How does a small protein grip a surface where greasy side chains lie among charged ones? The site on this target, a nitrate reductase from Bacilli, mixes leucine, isoleucine, valine and proline with arginine, lysine and a few acids. A binder must cover the nonpolar parts without leaving polar groups short of partners.

The target sequence is: MKQRNTTQNTKIICHNEYNPLKQVIVAPPKYMEIKDVINTTQRHYLEENIDTDIALEQHQQFVHTLETEGVEVIQFEARKALNEQVFTRDIGFTIGEELFIASLKKDLRKPEELVLKEWLNEQRIPYQDIKVAPIEGGDVIIDNNKIWVGVSDRTSLRAIHFLKETLPAYEIIPVRLRQDILHLDCTFNIISEDTAIIFRQGIDKEVYKKIKKTYQNLIEVTVEEQFTMGPNVLSIGNKKLISLPENKRLNDVLRQHGFQVLEVEFSEIIKSGGSFRCCSLPLVRE

The starting design, a 64-residue minibinder, is: MIITLDLSKFTEEFDMVKLKASNGDDVYAFYLQYIDEDGDNMALIEVYDEDDNLLASVYVDLDN

The binder meets the site mainly with three strands and nearby loops. Every residue named here with a number above 100 belongs to the target, and the rest belong to the binder. All structures and effects on binding come from computation, not experiment. Each design is compared with the incumbent, the best design so far.

## Leucine at 30

F30, on the binder's second strand, rests against the target's helical residues L157 and R158. Is F30L a good idea or a bad idea for binding?

A bad idea: predicted binding drops. The binder shifts, and L30 lies against P174 and R176 instead. F14 loses touch with L157 and I160, and E12 loses its salt bridge to K164. The smaller, branched leucine probably cannot hold the helix as a flat ring does. The starting design stays.

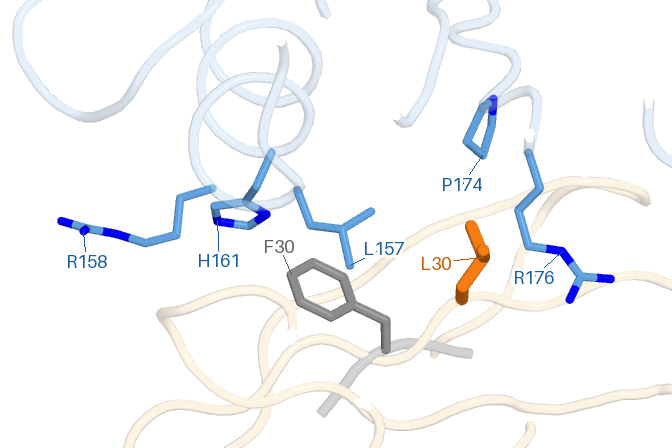
F30L is shown near L157, R158, P174 and R176, with the old side chain gray, the new one orange and target residues blue. Throughout, dashed lines are the polar contacts of just the one model drawn; the discussion ignores those that don't recur across predictions.

## Arginine at 46

E46, on the third strand, forms a salt bridge with the target's R176. Up, down or flat: predicted binding after E46R?

Far down. The model finds no trustworthy placement for the binder, so there are no new contacts to read. Reversing the charge likely turns attraction to R176 into repulsion. E46 is kept.

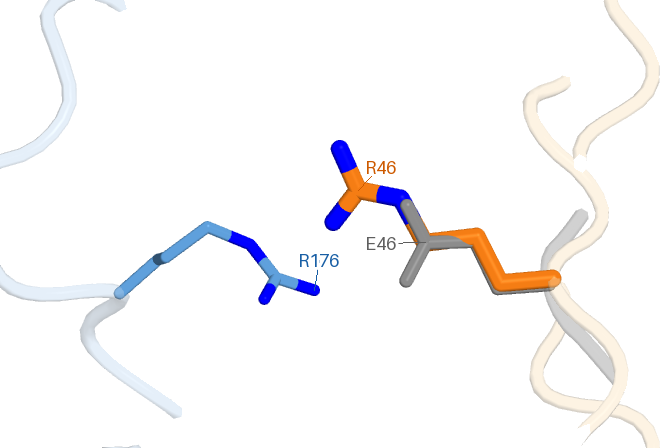
E46R is shown beside R176, with the variant laid onto the earlier design's pose.

## Positions 30, 33 and 50

F30 lies on L157 and R158. Q33, on the same strand, hydrogen-bonds to D204 and touches E206, while loop residue E50 makes a backbone hydrogen bond with R158. Do F30Y, Q33Y and E50N together sacrifice binding strength?

No, predicted strength improves. Y30 stays on L157 and hydrogen-bonds to the R158 backbone. Y33 bonds to the backbone of P174 and R176 and leans on P174, E206 and V207. N50 keeps the backbone bond and adds another hydrogen bond to R158. Extra packing and polar contacts may both help, but no single substitution can take the credit. All three enter the new incumbent.

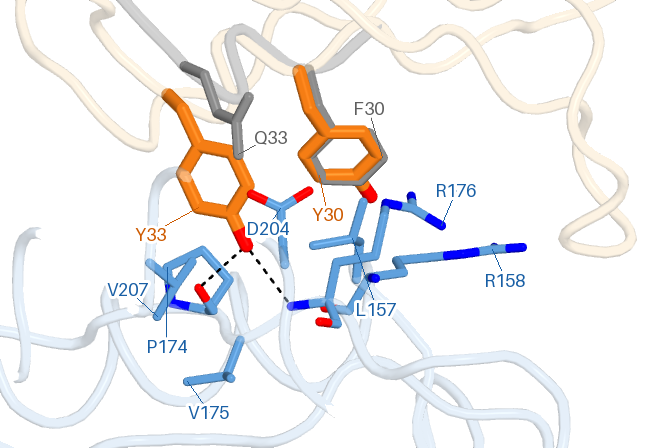
Q33Y and F30Y are shown among L157, R158, P174, R176, D204 and V207.

## Position 30 again

Y30 now covers L157 and bonds to the backbone of R158. Good idea or bad idea: Y30L?

A bad idea, with a steep fall in modelled affinity. L30 still touches L157, but the hydrogen bond is gone and the binder moves, again pulling F14 off L157 and I160. Leucine also fares worse than phenylalanine, which has no hydroxyl, so the missing ring is the likely common cause. Y30 stays.

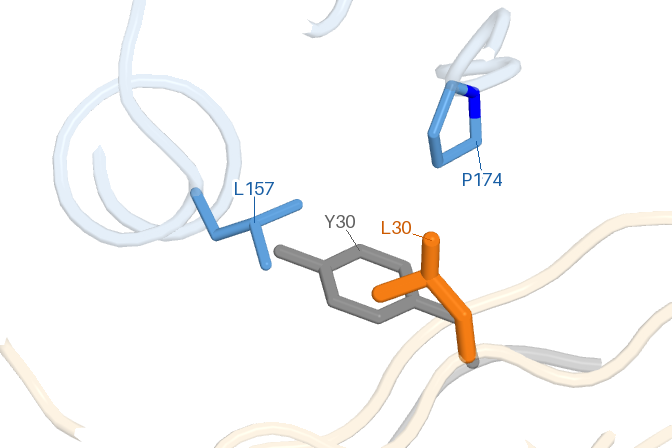
Y30L is shown with L157 and P174, the old binder laid onto the new pose.

## Glutamine at 48

Y48, on the third strand, presses on L157 and hydrogen-bonds to R176. Does Y48Q send predicted binding up, down or nowhere?

It stays about flat. Q48 only grazes those residues, and N50 loses a hydrogen bond to R158, while Y30 gains packing there. Either the tyrosine's contacts contribute little or the new packing offsets their loss. The incumbent keeps Y48.

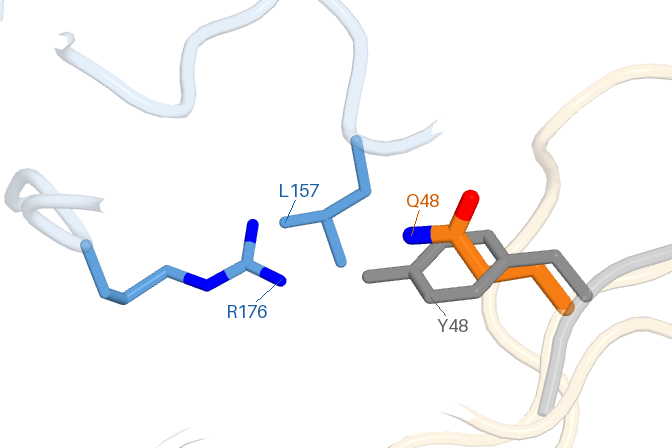
Y48Q is shown next to L157 and R176.

## Tryptophan at 48

The same Y48 still contacts L157 and R176. Does Y48W give up binding strength?

No, computed strength rises. W48 sits against L157 with no hydrogen bond to R176, suggesting again that this bond is dispensable. The broader indole may cover the leucine better, though the contacts alone do not explain the gain. W48 joins the incumbent.

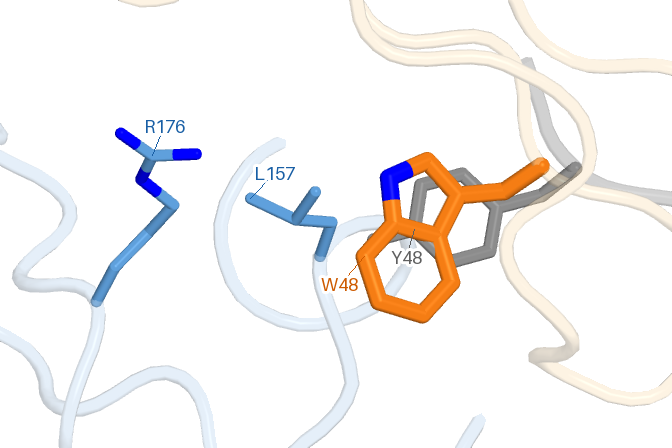
Y48W is shown next to L157 and R176.

## Positions 13, 14 and 28

Loop residue E13 pairs with K210 and makes a backbone hydrogen bond with K164. F14, on the first strand, nestles among L157, I160, H161, K164, I172 and P174, and Y28, on the second, touches R158. Is combining E13D, F14M and Y28L a good idea or a bad one?

Neither, really: predicted binding holds about steady. D13 has no lasting contact and L28 hardly reaches R158, but M14 retains L157, I160 and P174. The binder shifts, trading several polar contacts for packing by Y30, Y34 and L44. Losses and gains may cancel, and the separate effects are unknown. None of these substitutions is kept.

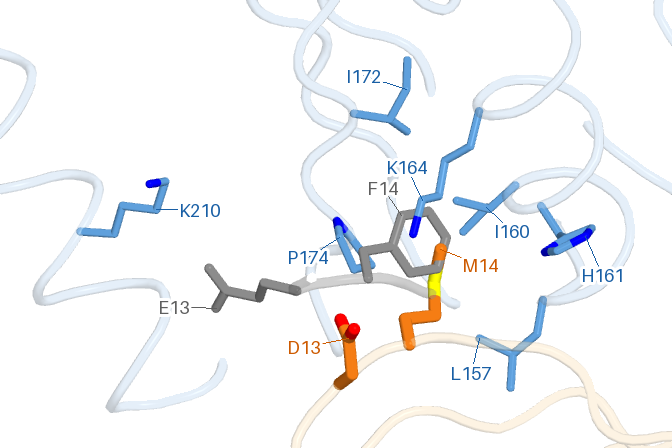
F14M and E13D are shown with L157, I160, H161, K164, P174 and K210.

## Aspartate at 37

E37, in a loop, sits close to the target's E206, which is also negative. Up, down or flat: expected binding after E37D?

Essentially flat. The shorter D37 makes no steady contact with the target. Withdrawing the charge brings no clear benefit, so any repulsion is probably weak. E37 remains.

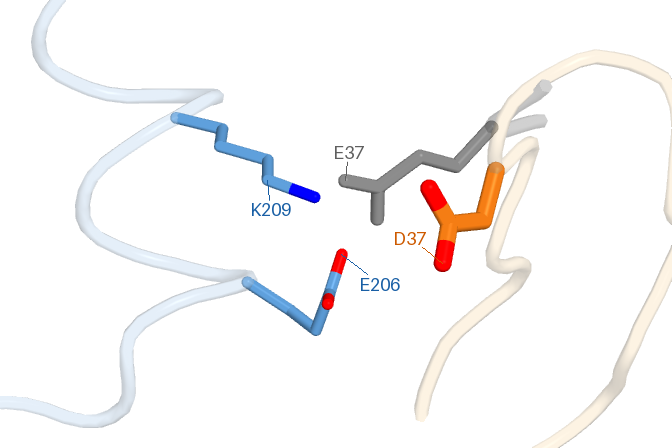
E37D is shown with E206 and K209.

## Leucine at 33

Y33 hydrogen-bonds to the backbone of P174 and R176 and lies against both, as well as E206 and V207. Does Y33L sacrifice binding strength?

No, strength improves in the prediction, even though L33 has no stable contact with the target. The binder settles into a different pose. D15 gains a hydrogen bond to H161, Y30 packs against H161, and Y34 meets R176. The E12 salt bridge, Y28's packing on R158 and Y30's bond to the R158 backbone all disappear. Removing the tyrosine may free the strands to fit better overall. L33 is carried forward.

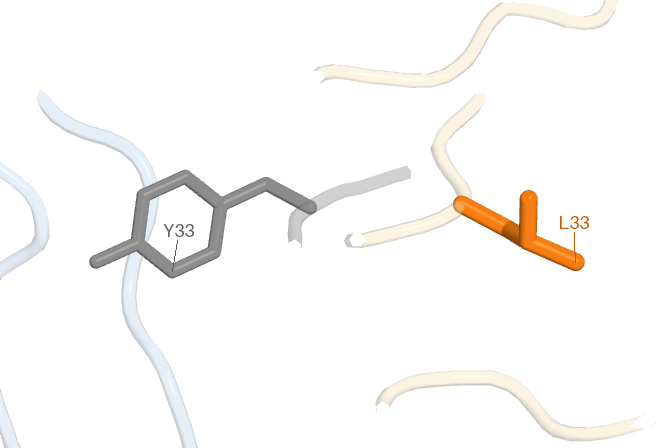
Y33L is shown with the old binder laid onto the new pose and no target residue close enough to draw.

## Position 37 again

In this pose, E37 just brushes R176. Is E37D a good idea or a bad idea now?

Neither, as modelled affinity barely changes. D37 makes only a glancing contact with K205. This loop position seems too peripheral for the length of its acid to matter, and E37 stays.

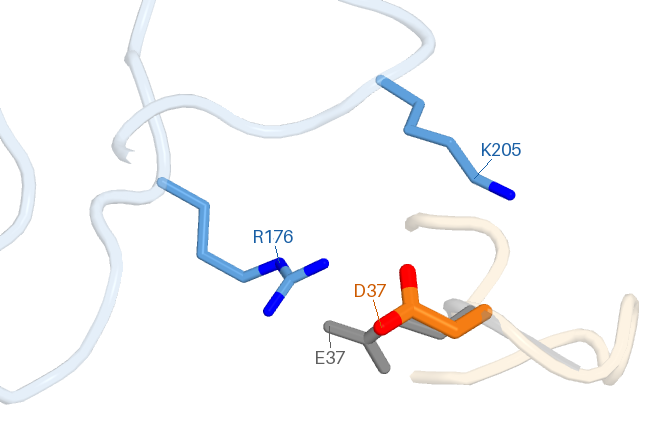
E37D is shown with R176 and K205.

## Glutamine at 30

Y30 now spans L157, R158 and H161 on the target helix. Which way does predicted binding go after Y30Q: up, down or flat?

Sharply down, and no reliable pose emerges. Glutamine can form hydrogen bonds but offers no broad nonpolar face. Taken with the leucine results, this suggests that the ring is what matters. The incumbent retains Y30.

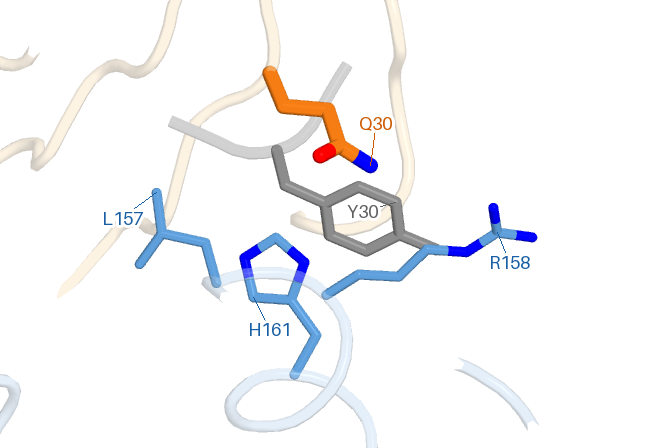
Y30Q is shown with L157, R158 and H161.

## Tyrosine at 46

E46 now tucks against S156 and L157 and hydrogen-bonds to the backbone of L157 and R158. Does E46Y cost binding strength?

Yes, a great deal of predicted strength is lost. Y46 touches L157 but makes neither bond. Backbone NH groups at the start of a helix are natural partners for a carboxylate, and neither tyrosine nor arginine supplies one. That likely explains why both fare so poorly. E46 is retained.

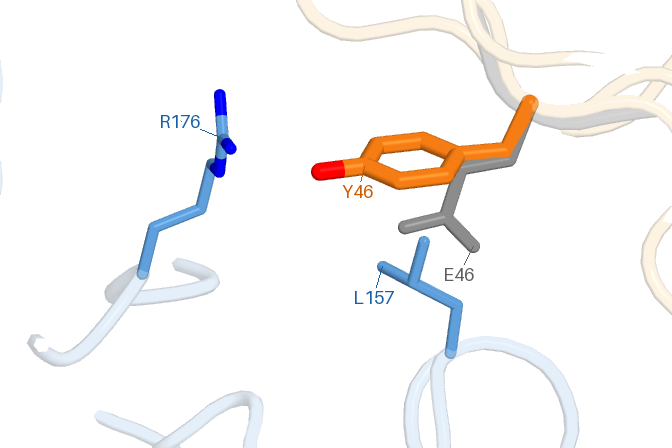
E46Y is shown with L157 and R176, the old binder laid onto the new pose.

## Positions 37, 46 and 48

E37 skims R176, E46 bonds to the backbone of L157 and R158, and W48 now rests on A133 and R158. Good idea or bad idea: E37K, E46Y and W48M together?

A bad idea, for computed binding falls a long way. The pose shifts. K37 touches K213, M48 scarcely reaches R158, and Y46 lies against V151, L157 and R176, hydrogen-bonding to the arginine. Since E46Y is very costly alone, losing the carboxylate could explain the result, and the other substitutions cannot be judged separately. The incumbent stands.

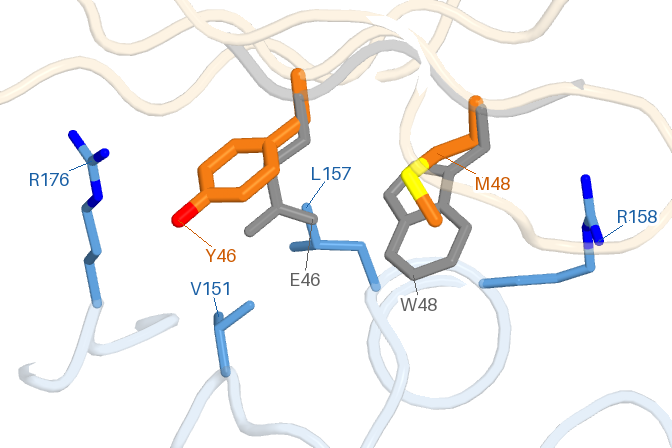
E46Y and W48M are shown with V151, L157, R158 and R176, the old binder laid onto the new pose.

## Positions 14, 16 and 52

F14 is cradled by L157, I160, H161, K164 and P174, with a backbone hydrogen bond to K164. Its strand neighbor M16 touches H161, and loop residue D52 forms a salt bridge with R158. Up, down or flat: predicted binding after F14Y, M16Y and D52W?

Down. Y14 bonds to the I172 backbone but loses L157, H161 and the bond to K164. Y16 still touches H161, and W52 trades the salt bridge for packing on V132 and R158. The altered fit at 14 or the lost charge pair could be responsible, but this design cannot separate them. None is adopted.

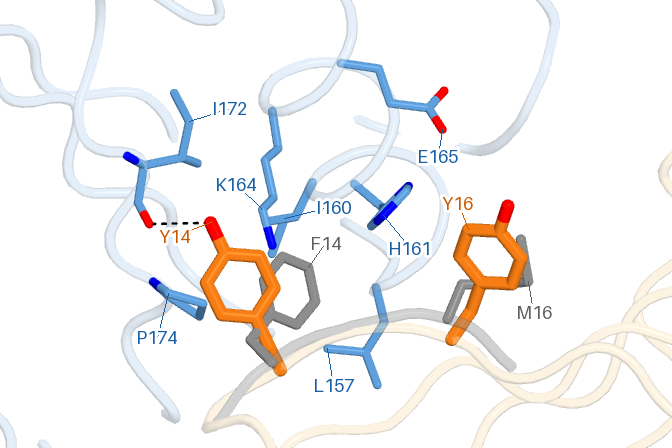
F14Y and M16Y are shown with L157, I160, H161, K164, I172 and P174.

## What the target wants

The best design carries F30Y, Q33L, Y48W and E50N. It is predicted to bind far better than the start, with a confidently modelled interface.

Its sequence is: MIITLDLSKFTEEFDMVKLKASNGDDVYAYYLLYIDEDGDNMALIEVWDNDDNLLASVYVDLDN

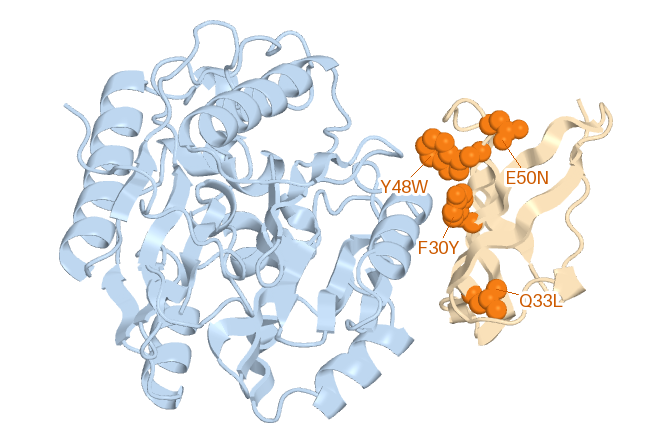
The final complex is shown with the target pale blue, the binder pale orange and side chains that differ from the start as orange spheres.

The predictions favor a nonpolar cover over the target helix bearing L157, R158, I160 and H161. The clearest preferences are an aromatic ring at binder position 30 and glutamate at 46, where it meets the helix backbone. F14 fills the patch between the helix and P174, though methionine is tolerated in one combination. L32 and L44 add packing on L157, and tryptophan is the best residue tried at 48.

Around this core, D15 and M16 meet H161, Y34 meets R176, I35 touches E206, and D52 pairs with R158. At 33, leucine is favored over tyrosine despite making no steady contact, while either acid serves at 37. The predictions argue most clearly against leucine or glutamine at 30 and against arginine or tyrosine at 46.